# Side-chain changes in a minibinder against acylphosphatase

The target was acylphosphatase from Pseudomonadota.

Target sequence: MAGLEPVCRRCIVTGRVQGVSFRAYTRAEALRLGLRGHARNLPDGSVEVLACGEAQAVEALCRWLWQGSPASRVEAVRMEDGAGVVAPPGFSIG

Starting binder sequence: SPEEELFAALARAENDEQMREAFRLMGEAVEEGEREGRRRGRPLSDDEKDATITRLFDDFVRSLA

Backbone model:
């Protein structure tokens, strides 16, 4: 059972999620949960979140995304399987 | 101090409600920066807001060392 890869999930978050520190809060929550990945603003106003790590921690972050930063208003979180994704150490924002 | 209060809240948070409170405290630093920016006619940019939160959280992590 050794060598199982961490679970990865990619989420597209829509709503009022840019300009409200959403990426920085996502990073803080992800690091608290021990996750790797990134949160990136997309040109259409959404935020892409990639989260990799222990399955329960990934699930917890994805649940948290519905809440978001204090100033955000999340309208939808679209979840995609992140199988095969390689995330470098840390959690970046872009 | 406000920073000490924030770090204590982050360190003790164990559930969703406690995390919301800790994140609210980080938001107060952003709100203060927004007020200061408006006073100067230079609103805080998205990057400056992100940097405030990122710095506060990174400082917290360093405080645990």
């Amino acid at each position: 059972m050794a060598g199982l890869e961490p679970v990865c999930r990619r989420c597209i978050v829509t709503g009022r999620v840019q300009g409200v520190s959403f990426r920085a809060y996502t990073r803080a929550e992800a690091l608290r949960l021990g996750l790797r990945g990134h949160a990136r603003n997309l040109p259409d106003g959404s935020v892409e979140v990639l989260a990799c790590g222990e399955a329960q921690a990934v699930e917890a972050l994805c649940r948290w995304l519905w809440q978001g930063s204090p100033a955000s208003r999340v309208e939808a979180v679209r979840m995609e399987d992140g199988a095969g994704v390689v995330a470098p150490p840390g959690f970046s924002i872009g | 101090s406000p920073e000490e209060e924030l770090f204590a809240a982050l360190a003790r948070a164990e559930n969703d409600e406690q995390m919301r409170e800790a994140f609210r405290l980080m938001g107060e630093a952003v709100e203060e920066g927004e007020r200061e920016g408006r006073r100067r006619g230079r609103p805080l940019s998205d990057d400056e807001k992100d940097a405030t939160i990122t710095r506060l959280f990174d400082d917290f992590v360093r405080s645990l060392a």

All structures and outcomes here were predicted by computation, and none was checked by experiment.

## 1. Methionine 19 to glutamate

Binder Met19, in helix 2, rested against target Arg32. Changing it to glutamate was computed to be strongly unfavorable, and no reliable binding pose emerged. Although glutamate can pair with arginine, methionine's uncharged, flexible chain probably suited this spot better. The starting sequence remained the working design.

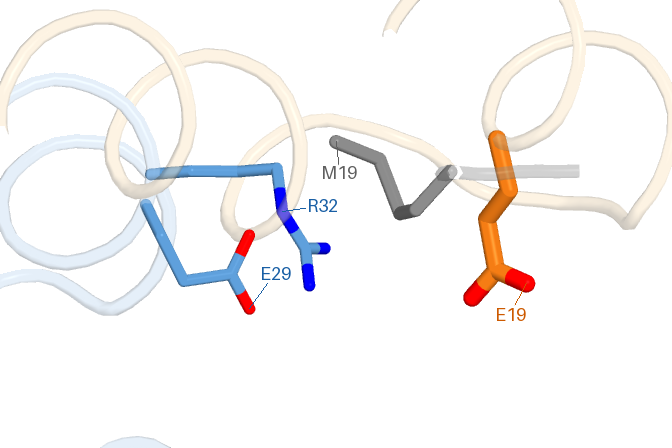
Methionine 19 to glutamate, overlaid on the earlier pose near target Glu29 and Arg32, with the old side chain gray, the new one orange and target residues blue. Throughout, dashed lines are the polar contacts of just the one model drawn; only those that persist from model to model count as bonds in the text.

## 2. Arginine 20 to asparagine, methionine 26 to tyrosine

In binder helix 2, Arg20 touched target Gln67 and Met26 touched target Tyr25. Together the changes were predicted to be severely damaging, leaving the binder's placement uncertain. Asparagine may have been too short, or tyrosine too bulky, but their effects could not be separated.

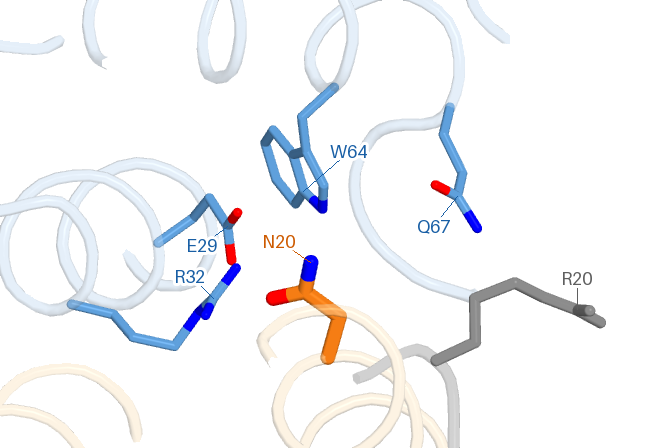
Arginine 20 to asparagine, overlaid on the earlier pose near target Trp64 and Gln67.

## 3. Aspartate 58 to tryptophan

Binder Asp58, in helix 3, formed a salt bridge with target Arg27. Tryptophan here was computed to be highly unfavorable. The complex had no dependable arrangement, plausibly because a large neutral ring could not replace the charge pairing.

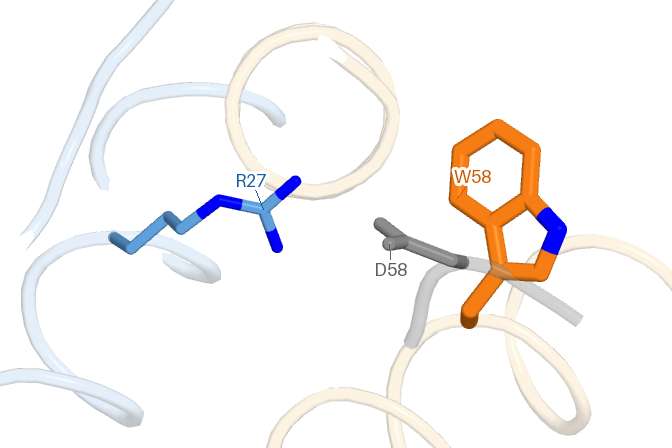
Aspartate 58 to tryptophan, overlaid on the earlier pose beside target Arg27.

## 4. Phenylalanine 23 to valine

From helix 2, binder Phe23 nestled among target Tyr25, Ala28, Glu29 and Trp64, with a backbone hydrogen bond to Tyr25. The change to valine was predicted to be very damaging, and no trustworthy pose remained. A short, branched side chain probably could not cover the surface that the aromatic ring had occupied.

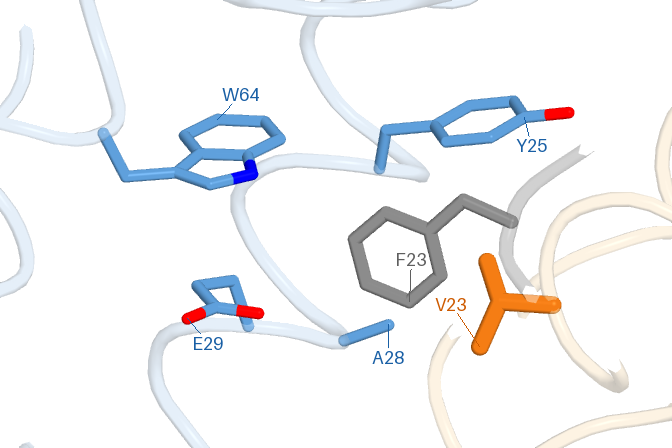
Phenylalanine 23 to valine, with target Tyr25, Ala28, Glu29 and Trp64.

## 5. Isoleucine 53 to methionine, threonine 54 to aspartate

Both changes lay in binder helix 3, where Ile53 contacted target Ala24 and Tyr25, and Thr54 only grazed target Ala24, Arg27 and Ile93. The pair was computed to be strongly unfavorable, with no settled pose. Placing a charge near nonpolar groups may have been costly, although methionine could also have contributed.

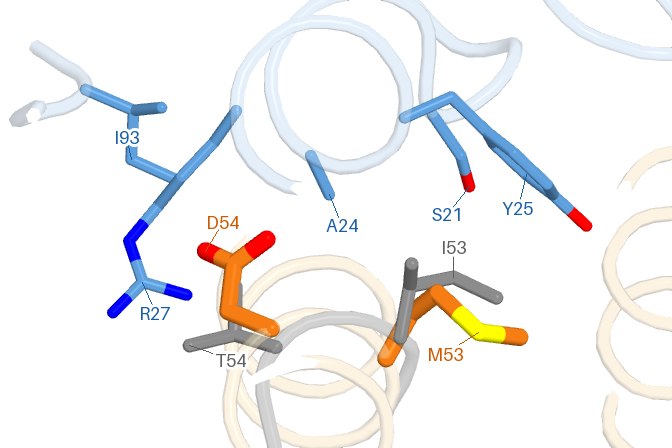
Isoleucine 53 to methionine and threonine 54 to aspartate, overlaid on the earlier pose near target Ala24, Tyr25, Arg27 and Ile93.

## 6. Aspartate 46 to arginine

Binder Asp46, early in helix 3, lay against Gly19 in a target loop. Arginine was predicted to be severely damaging, and the binder could not be placed reliably. A long, positive side chain may have fitted poorly beside this loop and the positive target Arg23.

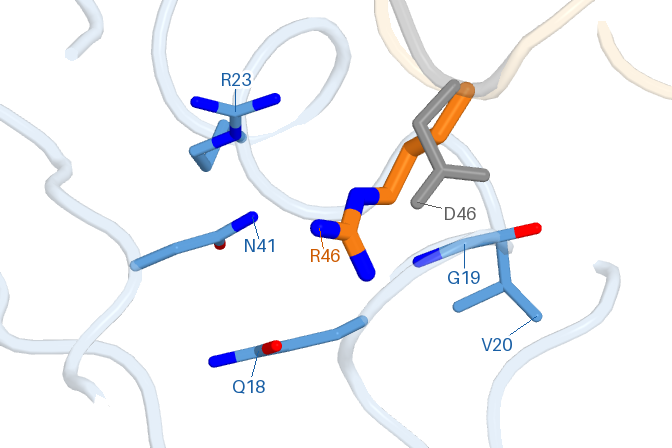
Aspartate 46 to arginine, overlaid on the earlier pose near target Gln18, Gly19 and Arg23.

## 7. Aspartate 46 to tyrosine, isoleucine 53 to glutamate

This design altered binder Asp46, next to target Gly19, and binder Ile53, next to target Ala24 and Tyr25. It was computed to be highly unfavorable and yielded no clear binding mode. Crowding at the loop and partial burial of glutamate's charge were both possible causes.

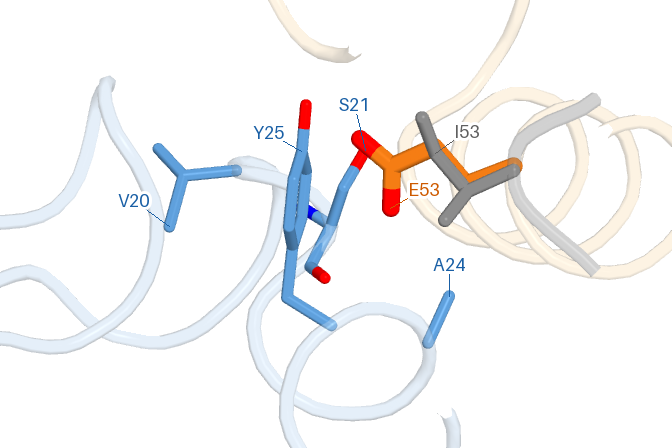
Isoleucine 53 to glutamate, overlaid on the earlier pose near target Ser21, Ala24 and Tyr25.

## 8. Glycine 27 to leucine, aspartate 47 to glutamine

Binder Gly27, in helix 2, made a backbone hydrogen bond to target Tyr25, while binder Asp47, in helix 3, brushed target Arg23. The combination was predicted to be very damaging, with the pose unresolved. Leucine may have filled space that the target tyrosine needed, but the loss of a negative charge could also have mattered.

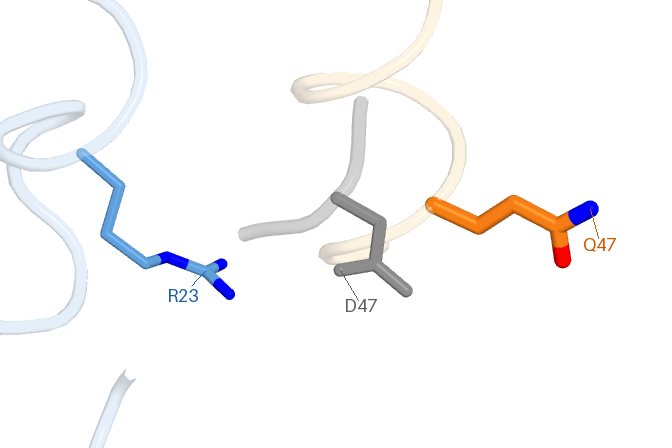
Aspartate 47 to glutamine, overlaid on the earlier pose beside target Arg23.

## 9. Methionine 19 to arginine

Binder Met19, which leaned on target Arg32, was given a positive side chain. The result was computed to be strongly unfavorable, without a credible pose. Since both charges had now fared badly here, repulsion alone seemed a weaker explanation than a preference for nonpolar contact.

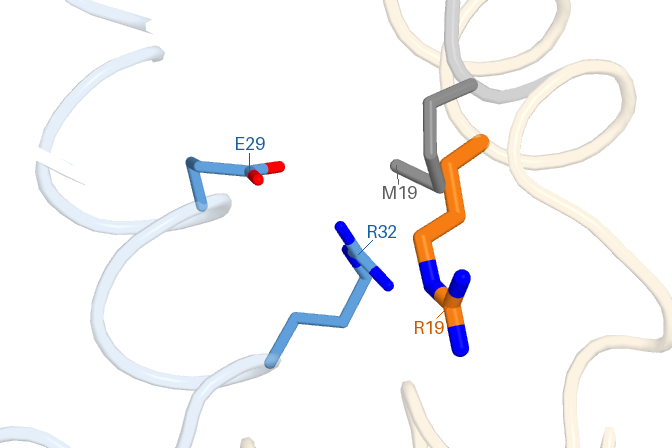
Methionine 19 to arginine, overlaid on the earlier pose near target Glu29 and Arg32.

## 10. Aspartate 58 to asparagine

Binder Asp58, the salt-bridge partner of target Arg27, became its neutral amide counterpart. This was predicted to be severely damaging, and no reliable complex resulted. Because asparagine nearly matches aspartate in size, the comparison pointed to charge as the important property. The working design was still the starting sequence.

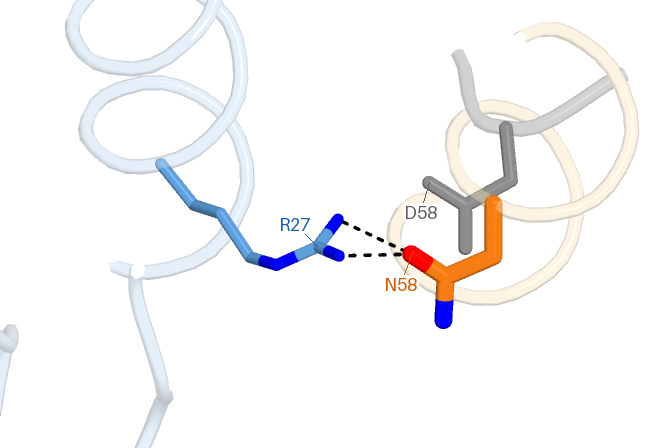
Aspartate 58 to asparagine, with target Arg27.

## 11. Glutamine 18 to threonine, phenylalanine 23 to tyrosine

In binder helix 2, Gln18 had no persistent target contact, whereas Phe23 met target Tyr25, Ala28, Glu29 and Trp64. The pair was computed to be favorable, and both changes entered the working design.

Binder Tyr23 stayed against target Tyr25 and hydrogen-bonded to target Glu29, giving up the other contacts of phenylalanine. Binder Thr18 found no steady partner. The pose shifted, bringing binder Glu3 against target Gly90 and binder Phe7 against target Leu31 and Gly34, while binder Ile53 left target Tyr25. The new hydrogen bond or the repositioning may have helped, but neither change could be credited alone.

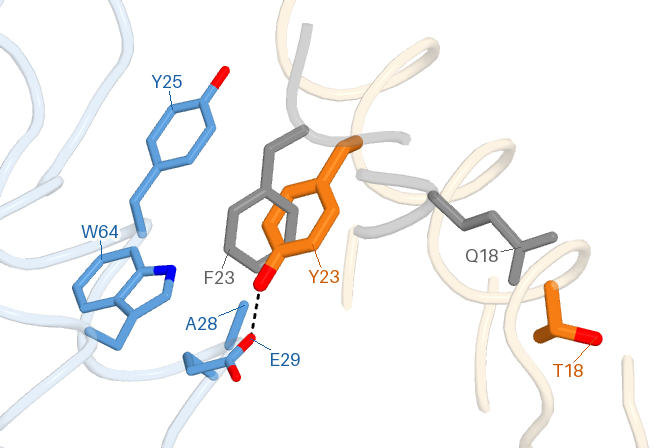
Phenylalanine 23 to tyrosine and glutamine 18 to threonine, with target Tyr25, Ala28, Glu29 and Trp64.

## 12. Glutamate 14 to phenylalanine

Binder Glu14, in the loop after helix 1, lay against target Arg32 and formed a salt bridge with it. Phenylalanine was predicted to be tolerated, with essentially no difference, and was not carried forward. The ring still touched Arg32, suggesting that packing could stand in for the charge pair.

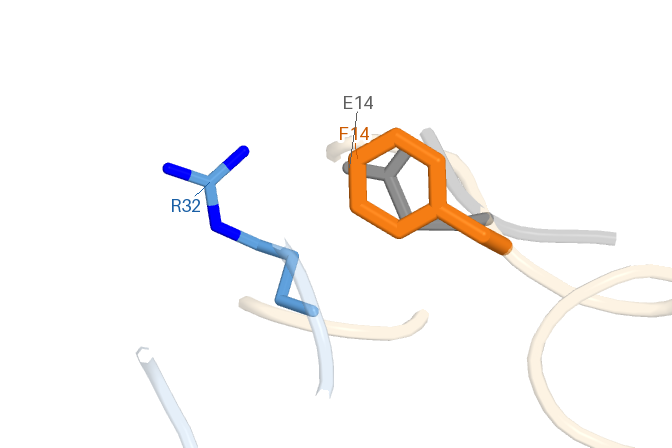
Glutamate 14 to phenylalanine, with target Arg32.

## 13. Isoleucine 53 to alanine

In the working design, binder Ile53 contacted target Ala24. Trimming it to alanine was predicted to be advantageous, and the change was kept.

Ala53 itself hardly reached target Ala24. However, binder Tyr23 gained a backbone hydrogen bond to target Tyr25 and contact with target Ala28, and binder Met26 reached target Ala24. Binder Phe7 and Phe57 lost contact with target Arg36 and Leu31, respectively. Removing bulk from helix 3 probably let helix 2 settle closer to the target.

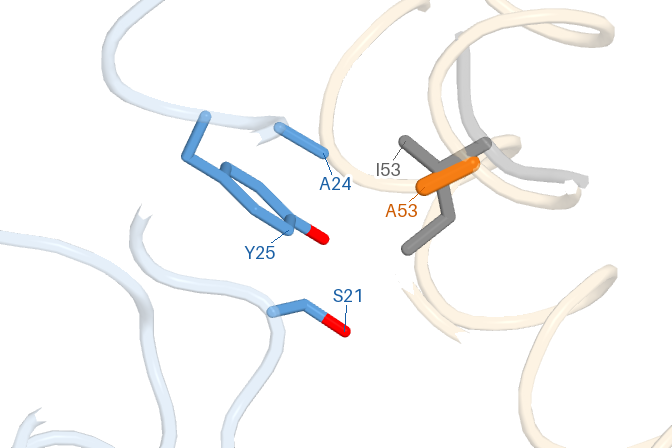
Isoleucine 53 to alanine, with target Ser21, Ala24 and Tyr25.

## 14. Leucine 10 to tyrosine, methionine 26 to glutamine

Binder Leu10, in helix 1, touched target Leu31, and binder Met26 spanned target Ala24, Tyr25 and Ala28. This design was computed to be unfavorable and was set aside.

Binder Tyr10 reached target Ala28 as well as Leu31, but binder Gln26 retained only target Tyr25. The pose moved, giving binder Phe7 and Ala22 new contacts, while binder Met19 left target Arg32 and binder Tyr23 lost its backbone hydrogen bond. Poorer nonpolar packing along helix 2 may have outweighed the gains, though either change could have been responsible.

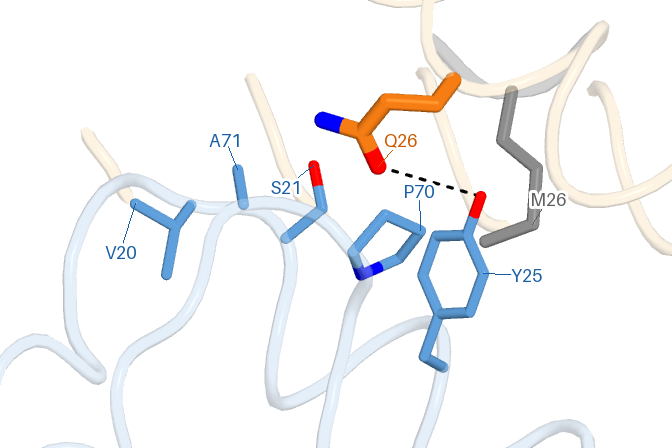
Methionine 26 to glutamine, with the old binder overlaid on the new pose near target Val20, Ser21, Tyr25 and Pro70.

## 15. Threonine 54 to isoleucine, phenylalanine 57 to methionine

In binder helix 3, Thr54 rested on target Arg27 and Phe57 on target Ala28. Changing both was predicted to be very damaging.

Binder Ile54 touched target Ala24, Arg27 and Ile93, and binder Met57 kept target Ala28. Binder helix 1 traded contacts: Glu4 and Phe7 gained partners, while Glu3, Phe7 and Leu10 parted from target Gly90, Gly34 and Leu31, respectively. These exchanges did not readily explain so large a penalty.

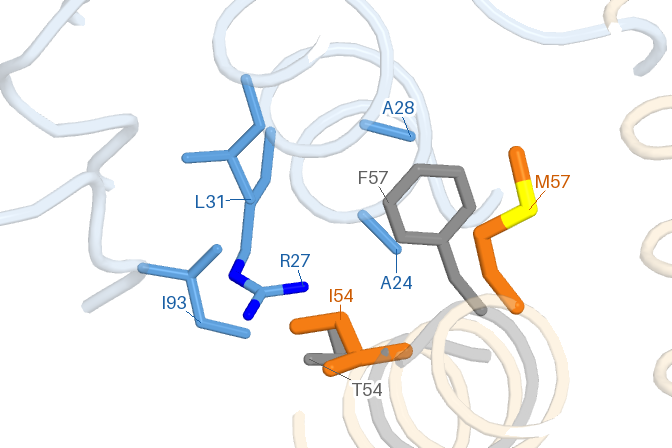
Threonine 54 to isoleucine and phenylalanine 57 to methionine, with target Ala24, Arg27, Ala28, Leu31 and Ile93.

## 16. Tyrosine 23 to phenylalanine

Binder Tyr23 contacted target Tyr25 and Ala28 and hydrogen-bonded to target Glu29. Restoring phenylalanine was computed to be roughly neutral, so the working design kept tyrosine.

Phe23 preserved the packing and backbone hydrogen bond with target Tyr25, and binder Met19 picked up target Ala28. The bond to Glu29 thus appeared dispensable here, which cast doubt on it as the source of the gain in design 11.

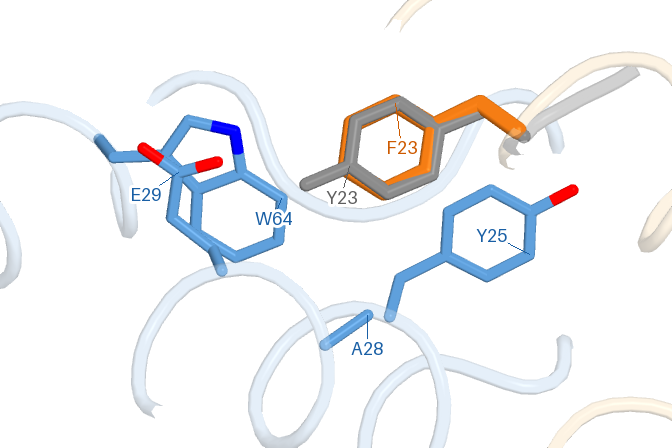
Tyrosine 23 to phenylalanine, with target Tyr25, Ala28, Glu29 and Trp64.

## 17. Alanine 13 to serine

Binder Ala13, in helix 1, made no lasting contact with the target. Serine was predicted to be tolerated without clear benefit and was not adopted. It also lacked a steady partner, which probably explained the indifference, although a salt bridge appeared between binder Glu3 and target Arg27.

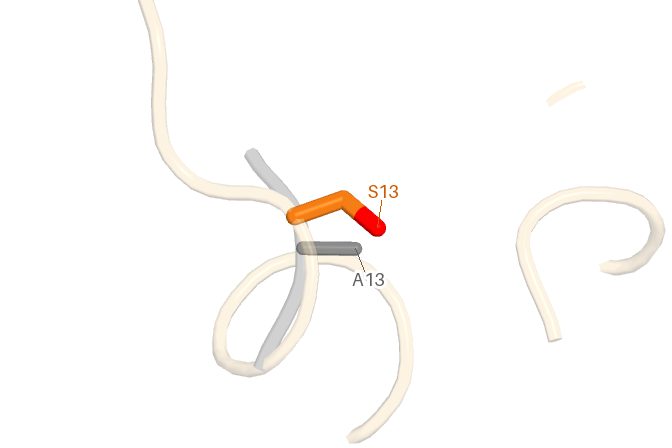
Alanine 13 to serine, with no target residue near enough to be drawn.

## 18. Aspartate 58 to tyrosine

Binder Asp58 still paired with target Arg27 in the working design. Tyrosine in its place was computed to be strongly unfavorable. The ring made no steady target contact, binder Asp50 lost its packing with target Ser21 and Ile93, and binder Glu3 left target Gly90. As with tryptophan and asparagine, the missing negative charge was the likely cause.

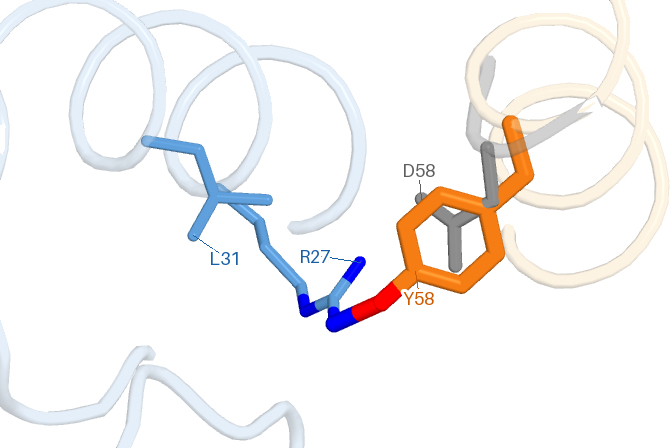
Aspartate 58 to tyrosine, with target Arg27 and Leu31.

## 19. Glutamate 14 to leucine

The binder's loop residue Glu14 met target Arg32 through both packing and a salt bridge. The change to leucine was predicted to be highly advantageous and joined the working design.

Leu14 made a backbone hydrogen bond to target Arg32. Binder Ala11, Arg12 and Met19 gained contact with target Leu31, Gly34 and Ala28, respectively, while binder Glu3, Phe7 and Leu10 shed contacts. Since phenylalanine had brought no benefit, simply removing the charge seemed insufficient. Leucine's shape may have helped the loop and helix 1 sit better against the target.

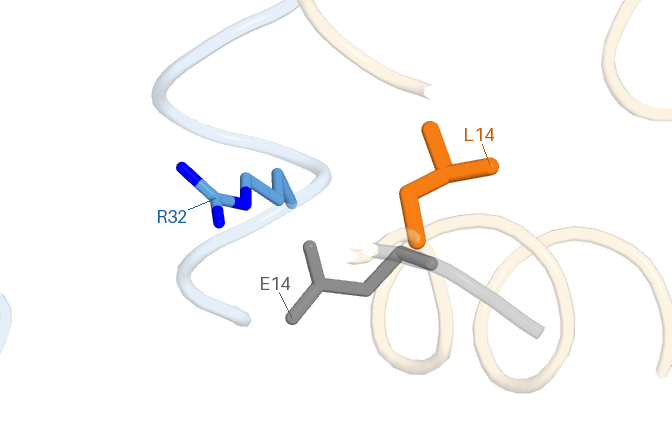
Glutamate 14 to leucine, with target Arg32.

## The final design and the target's preferences

Design 19 was the best overall and was computed to be far more favorable than the start. It carried glutamate 14 to leucine, glutamine 18 to threonine, phenylalanine 23 to tyrosine and isoleucine 53 to alanine, and its interface was predicted with confidence.

Final binder sequence: SPEEELFAALARALNDETMREAYRLMGEAVEEGEREGRRRGRPLSDDEKDATATRLFDDFVRSLA

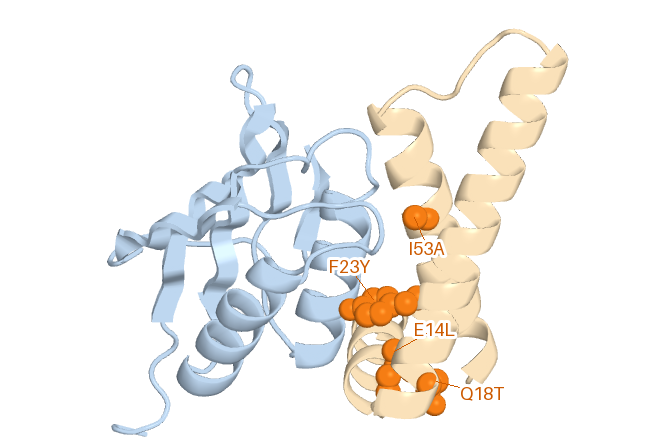
The whole final complex, with the target pale blue, the binder pale orange and side chains that differ from the start as orange spheres.

The predictions favored a binder that covered target Ala24, Tyr25, Ala28 and Leu31 with largely nonpolar side chains. On the binder, this meant methionine at 19 and an aromatic ring at 23, either phenylalanine or tyrosine. Binder Met26, Gly27, Thr54 and Phe57 also seemed worth keeping, although each was changed only alongside another residue. Small alanine was preferred to isoleucine at 53, and leucine to glutamate or phenylalanine at 14.

Around that patch, the predictions favored acidic residues facing the target's arginines. The clearest case was binder Asp58 with target Arg27. In the final model, binder Asp47 and Asp50 also paired with target Arg23, and binder Asp16 with target Arg32, though none was varied alone. Binder Asp46 and Lys49 hydrogen-bonded to the backbone of target Gly19.

For better predicted binding, the things to avoid in the binder were a charge of either sign at 19, a small side chain such as valine at 23, arginine at 46 and loss of the negative charge at 58.